# A nanobody against a Massilia PEP-CTERM protein

The binder covered a surface of loops, strands and a short stretch of helix on a PEP-CTERM protein-sorting domain-containing protein from Massilia. All structures and binding outcomes here were computed, and none was measured.

Target sequence: MRTQYPLSLKPLCLAVLLCAAGAARADIHVYTNAADFMSAVSAPGIDTYDDLRVQQYGDTLLRNAGSYDYQAYSYGALWGAGGPGDYWLSNNTQADTIVFSNFSGGVSAFGGQFFASDIAGQFLPSGSLTLTASDGDTLSYALDGATETSFLGFVSTSALESVTLQANGSYWPTANNVMLAVPEPATYGMLLAGLGLFGLAARRRR

Starting nanobody, numbered sequentially along the chain: DVQLQASGGGSVQAGGSLRLSCVASQNIDSFPQMGWYRQVPGSQRERVALIIGSIPYSAGSVEGRFTISRDNAKNSIYLQMNNLKPEDSAVYYCRALTDYSYWGQGTQVTVSS

Backbone model:
Amino acid sequence: MRTQYPLSLKPLCLAVLLCAAGAARADIHVYTNAADFMSAVSAPGIDTYDDLRVQQYGDTLLRNAGSYDYQAYSYGALWGAGGPGDYWLSNNTQADTIVFSNFSGGVSAFGGQFFASDIAGQFLPSGSLTLTASDGDTLSYALDGATETSFLGFVSTSALESVTLQANGSYWPTANNVMLAVPEPATYGMLLAGLGLFGLAARRRR
Amino acid sequence: DVQLQASGGGSVQAGGSLRLSCVASQNIDSFPQMGWYRQVPGSQRERVALIIGSIPYSAGSVEGRFTISRDNAKNSIYLQMNNLKPEDSAVYYCRALTDYSYWGQGTQVTVSS
Repeated sequence: MRTQYPLSLKPLCLAVLLCAAGAARADIHVYTNAADFMSAVSAPGIDTYDDLRVQQYGDTLLRNAGSYDYQAYSYGALWGAGGPGDYWLSNNTQADTIVFSNFSGGVSAFGGQFFASDIAGQFLPSGSLTLTASDGDTLSYALDGATETSFLGFVSTSALESVTLQANGSYWPTANNVMLAVPEPATYGMLLAGLGLFGLAARRRR
Repeated sequence: DVQLQASGGGSVQAGGSLRLSCVASQNIDSFPQMGWYRQVPGSQRERVALIIGSIPYSAGSVEGRFTISRDNAKNSIYLQMNNLKPEDSAVYYCRALTDYSYWGQGTQVTVSS
């Protein structure tokens, strides 16, 4: 009886939808270099997590990065990681995500350093992590071979709704020096110009 | 291996200024992160300034008074310390974080009231 079903109608339909969604995808630009990210933004604020310790903080922390506000969330609880002189944000459960959300109005750029930590909250080399940014559309990026300074940044032409951080192995997702910003006016104009070209193409197809 | 040499410490009256220097033994153009830390005996080391790429950050306790800067041509970072207070007295260390953490030897800063 199961051999009478088309073998993968659902996977085929999903693949077609994902391809279509990918083709209409968002105006989120990814930066893997901190200098390039900083050139694309204005008035960056940093959350260094210097106030954290290696301890549990419950599932929610209300944070700031300079003058910008945000929320960090992880279902099984957040934890501090690192050590004296350089503390980080992590979580209790390897498989849970860390969700960055509830950004101050006008925030459209999110960056930081992302890597893996071990059960003692210490750096674990060569971790693989996936970050997913959302501004109404989503973009995922896999950061492989992470070091303590592995940088990833997202710049959107609209307000960011969230960024999620997930470890892809048996280790803890860890964030440091999270940066929030607005786009540099000239870069924002370039991103809007790119959006305008895609938007014109999308409108012409409607 | 990266060798870091911190210098520029000394004694100064409250309200005064000092500039610390940290010279690396090799090119720092590609170093992703460097910083300044301080330590008072019996306390944990505290980060007072951080530079990621070319973007400086000062800790809240020294915000507006301390500024980190980077000169790749001289393989150096600096800490400009203004309006010094007695509680700023400490041994100051520079750090380079690449795929490994490298520390300079300390330089003593003493601020008298």

At the start, the nanobody's CDR2 lay against a largely hydrophobic patch that included target M38, I46 and M179. CDR1 and CDR3 met the region around target Q113, E148 and T149, and the framework reached target D50 and the loop from P84 to D86. Each variant was made from the working design, the best so far, and compared with it.

## CDR2 and the hydrophobic patch

The first substitution was I to L at position 55, where the isoleucine had packed against target M38. Predicted binding was much stronger, and this became the working design. The leucine reached target I46 and M179 as well as M38, probably because branching farther from the backbone suited the patch.

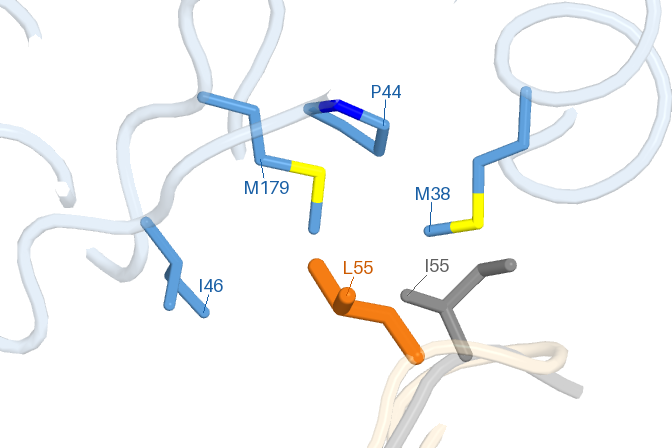
I to L at position 55 beside target M38, P44, I46 and M179, with the old side chain gray, the new one orange and target residues blue. These views use one predicted model apiece and draw its polar contacts as dashes; a bond that most other predictions lack is treated as absent in the text.

Next came I to W at position 52, whose side chain had rested on target N177 and M179. Computed binding fell sharply, and the substitution was dropped. No reliable pose emerged, suggesting that the indole was too bulky for the space.

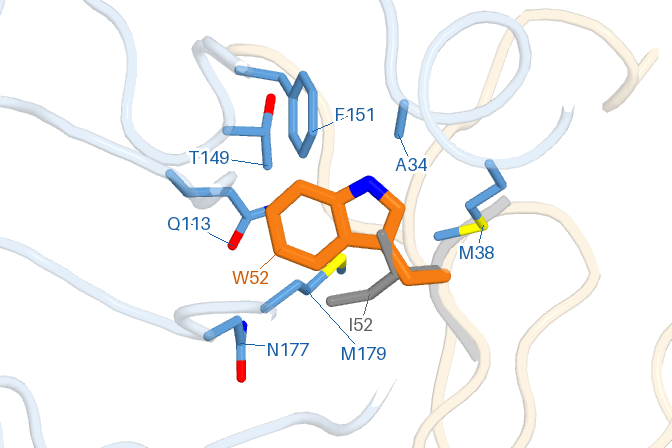
I to W at position 52, overlaid on the earlier design's pose near target N177 and M179.

One variant combined S to E at position 54 with L to R at position 55. The serine had grazed target M38, while the leucine had contacted M38, I46 and M179. The modelled interaction got much weaker, and the pair was discarded. The complex could not be placed with confidence. Putting charge on a hydrophobic patch was a plausible cause, though neither substitution was tested alone.

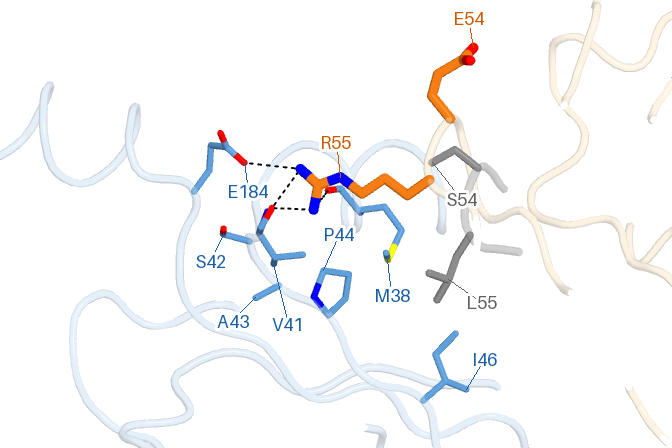
S to E at position 54 and L to R at position 55, near target M38, P44 and I46.

## CDR1 near target Q113 and T149

At position 32, P to G replaced a proline that had leaned on target T149. Computed binding went up, and the glycine joined the working design. Its backbone formed a hydrogen bond to target Q113, perhaps because the loop could bend differently without proline's ring.

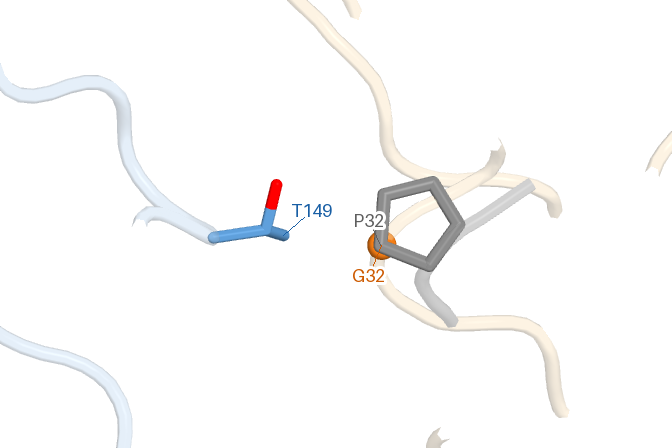
P to G at position 32, beside target T149.

G to K at position 32 then replaced that glycine, whose backbone had bonded to target Q113. This was predicted to impair binding severely, so glycine stayed. The lysine packed against target T149, but the backbone bond disappeared, as did the hydrogen bond from binder Y37 to the backbone of target G85. A side chain here may have shifted the loop and its surroundings.

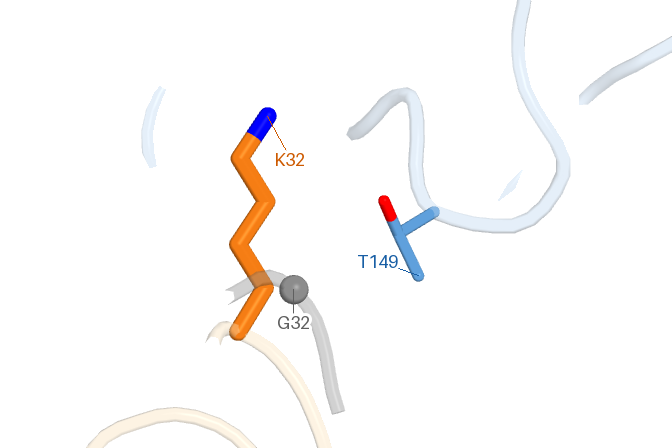
G to K at position 32, beside target T149.

## Contacts around target I46 and T48

L to Y at position 50 changed a residue that had only brushed target I46, T48 and N177. Predicted binding was far weaker, and leucine was retained. The tyrosine packed against all three and hydrogen-bonded to N177, while binder Q33 lost its bond to target Q113. The ring apparently gained local contact at the expense of the fit elsewhere.

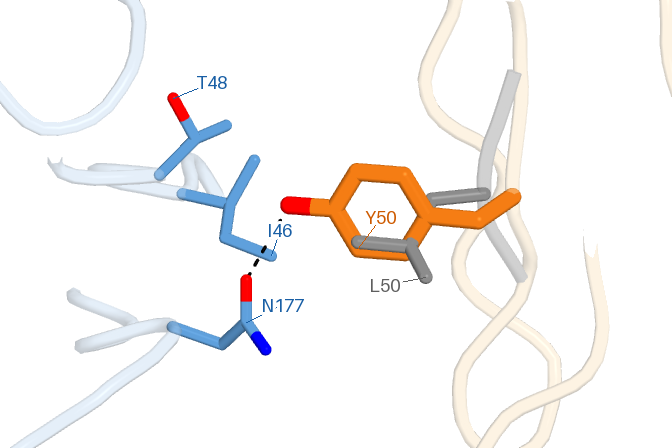
L to Y at position 50, with target I46, T48 and N177.

The tyrosine replaced by Y to I at position 57 had lain across target I46 and T48. Computed binding went down steeply, and the variant was set aside. Isoleucine reached only I46, and binder L55 lost a contact it had by then made with target P44. Binder R47 gained a hydrogen bond to the backbone of target G85, which apparently could not make up for the broad aromatic surface.

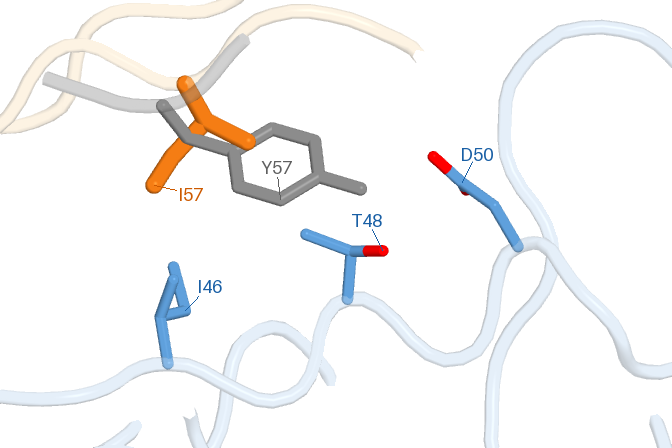
Y to I at position 57, with target I46, T48 and D50.

## Across the three CDRs

In CDR1, D to S at position 29 altered a residue with no consistent target contact. Predicted binding was essentially unchanged, and the working design kept aspartate. The serine made no steady contact either, as expected for a position outside the interface.

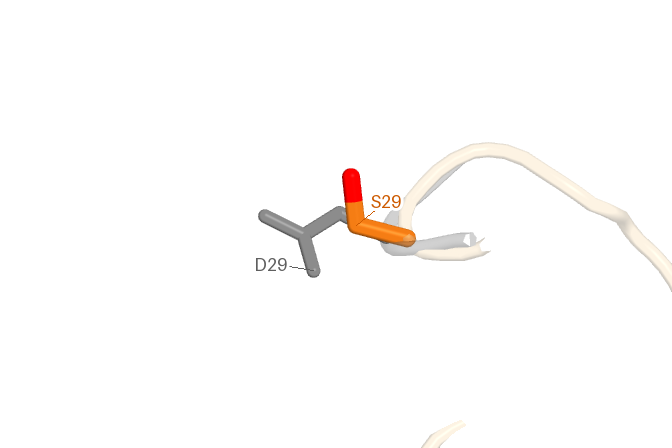
D to S at position 29, with no target residue close enough to be drawn.

L to F at position 50 was paired with L to N at position 97. The first leucine had lightly touched target I46, T48 and N177, and the second had packed on target E148 and T149. The modelled interaction became far weaker, and neither was kept. Phenylalanine pressed against all three of its neighbors, asparagine held only T149, and binder R95 gained a salt bridge to target E148. The hydrogen bonds from binder G32 to target Q113 and from binder Y37 to target G85 were lost. This resembled the result with tyrosine at 50, but the asparagine may have contributed too.

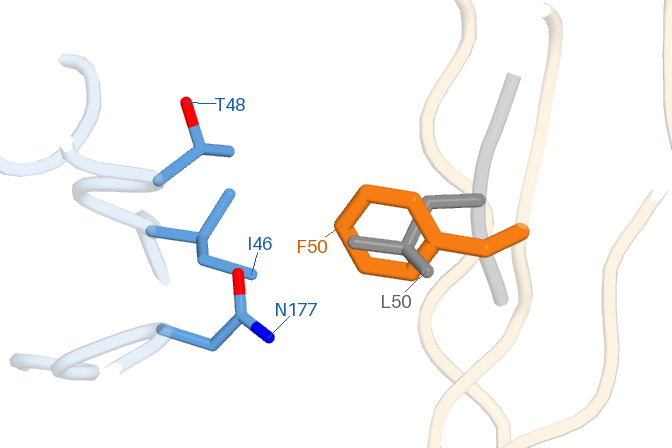
L to F at position 50, one of the two substitutions, with target I46, T48 and N177.

In CDR2, G to R at position 53 replaced a glycine in slight contact with target A34 and A35. The substitution was predicted to impair binding greatly and was not adopted. The model found no dependable pose, possibly because the target helix left no room for arginine.

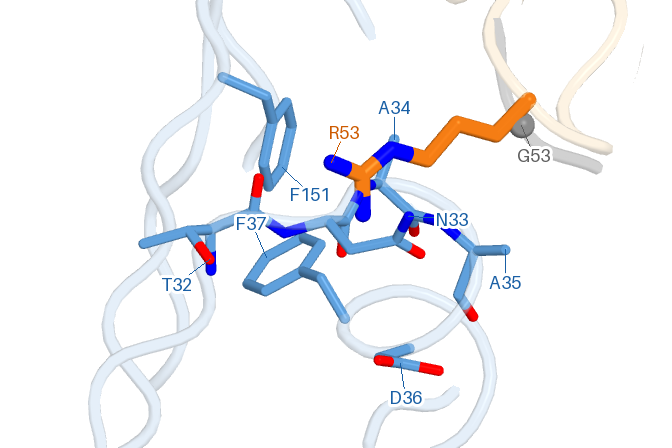
G to R at position 53, overlaid on the earlier design's pose beside target A34, A35 and their neighbors.

Another variant joined I to V at position 52 with L to F at position 55. The isoleucine had contacted target N177 and M179, and the leucine target M38, P44, I46 and M179. Computed binding went down, so both earlier residues stayed. Valine kept only M179, while phenylalanine gave up M179 and picked up target G45. Either change in shape could have loosened the packing.

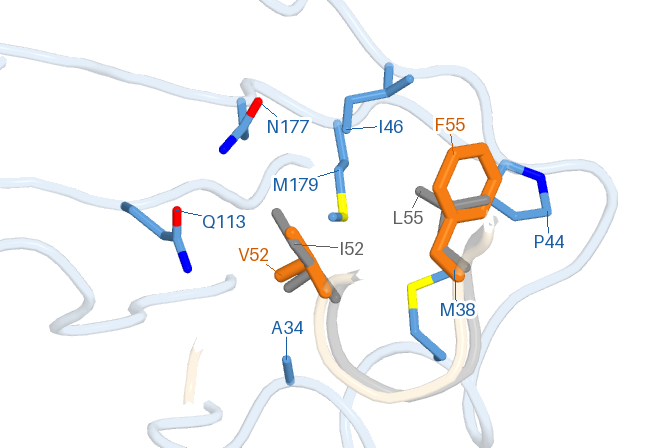
I to V at position 52 and L to F at position 55, with target M38, P44, I46, N177 and M179.

R to Y at position 95 changed a CDR3 arginine that had initially formed a salt bridge with target D86 but now only skimmed D86 and E148. Predicted binding was much weaker, and arginine was kept. No trustworthy pose was obtained. Such light contacts did not explain the loss, although a positive charge near two acidic residues may have mattered.

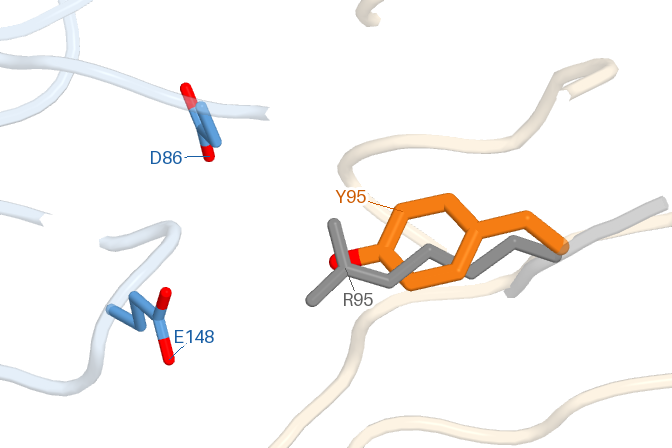
R to Y at position 95, overlaid on the earlier design's pose near target D86 and E148.

With S to D at position 54, the outgoing serine had scarcely touched target M38. Computed binding stayed about level, and the working design was left alone. Aspartate made the same marginal contact. This tolerance of an acid hinted that arginine at 55 had been the larger problem in the earlier pair, though glutamate is longer than aspartate.

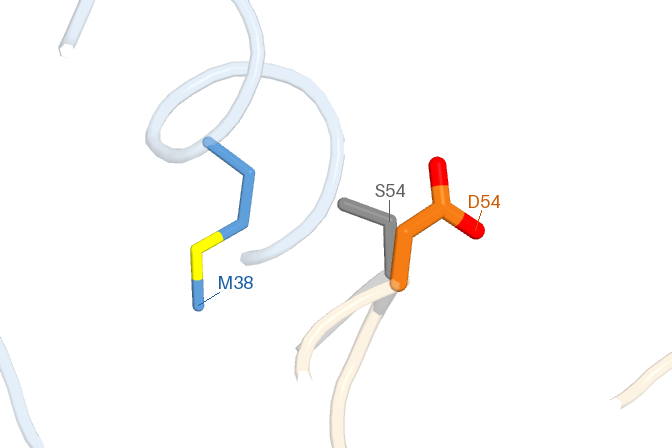
S to D at position 54, beside target M38.

## The surface around target T149

G to A at position 32 added a methyl group to the residue whose backbone bonded to target Q113. The modelled interaction weakened greatly, and glycine remained. Alanine made no lasting target contact. Since proline and lysine had also done worse than glycine, the loop probably needed either glycine's backbone freedom or its lack of a side chain.

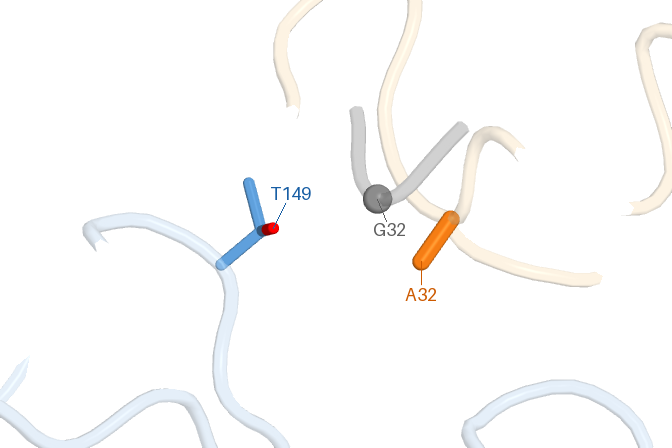
G to A at position 32, beside target T149.

Q to N at position 33 came together with T to S at position 98. The glutamine had hydrogen-bonded to target Q113, and the threonine had just grazed target T149. Predicted binding was stronger, and both substitutions were carried forward. Asparagine kept the Q113 bond and added packing on T149, while serine lightly touched target T147, E148 and T149. Binder G32 lost its backbone bond to Q113, so that bond was evidently dispensable here. The smaller side chains may have let the loops settle closer, but their effects were not separated.

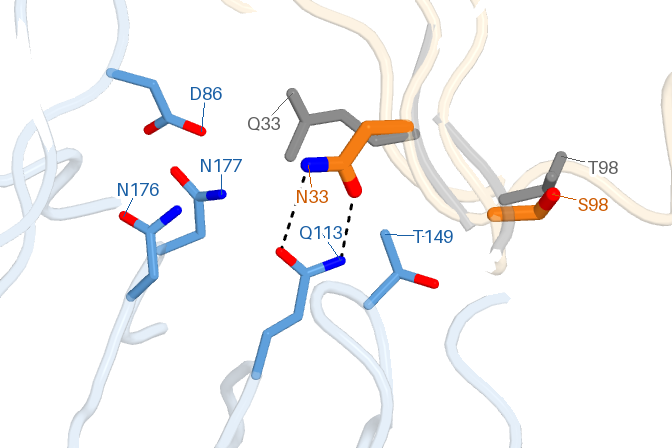
Q to N at position 33 and T to S at position 98, with target Q113, T149 and nearby residues.

## The whole interface

The best design carried G32, N33, L55 and S98. Its interface was modelled with confidence, and its predicted binding was much stronger than that of the starting nanobody.

Final sequence: DVQLQASGGGSVQAGGSLRLSCVASQNIDSFGNMGWYRQVPGSQRERVALIIGSLPYSAGSVEGRFTISRDNAKNSIYLQMNNLKPEDSAVYYCRALSDYSYWGQGTQVTVSS

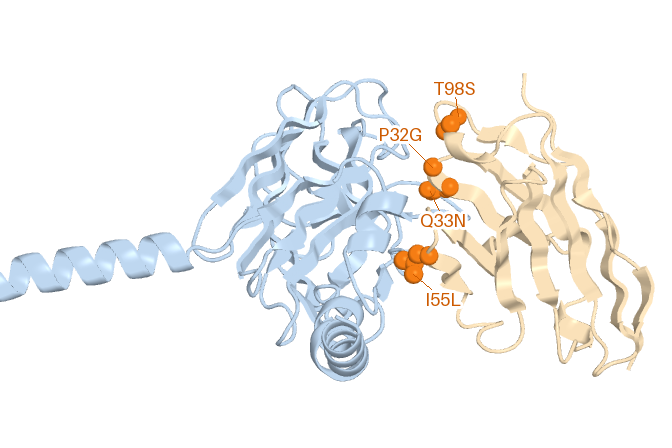
The final complex, with the target pale blue, the binder pale orange and side chains that differ from the start shown as orange spheres.

The predictions favored medium-sized aliphatic side chains on the hydrophobic patch: binder L55 against target M38, P44, I46 and M179, and binder I52 against target N177 and M179. Beside them, aromatic Y57 covered target I46 and T48. In CDR1 they favored glycine at 32 and an amide at 33 bonding to target Q113, with asparagine preferred when paired with S98. Binder L97 supplied packing on target E148 and T149.

Binder R95 was preferred to tyrosine near the acidic target D86 and E148. Three framework residues also carried the interface, though none was varied: R47 formed salt bridges with target D50 and D86, Y37 bonded to the backbone of target G85, and Q44 packed on target P84.

The predictions argued against large side chains at binder positions 50, 52 and 53, against replacing G32 or shrinking Y57, and, less certainly, against charge or an aromatic ring at 55. Positions 29 and 54 each tolerated a swap between serine and aspartate. Extra contacts at one position were a poor guide when they came with lost hydrogen bonds elsewhere.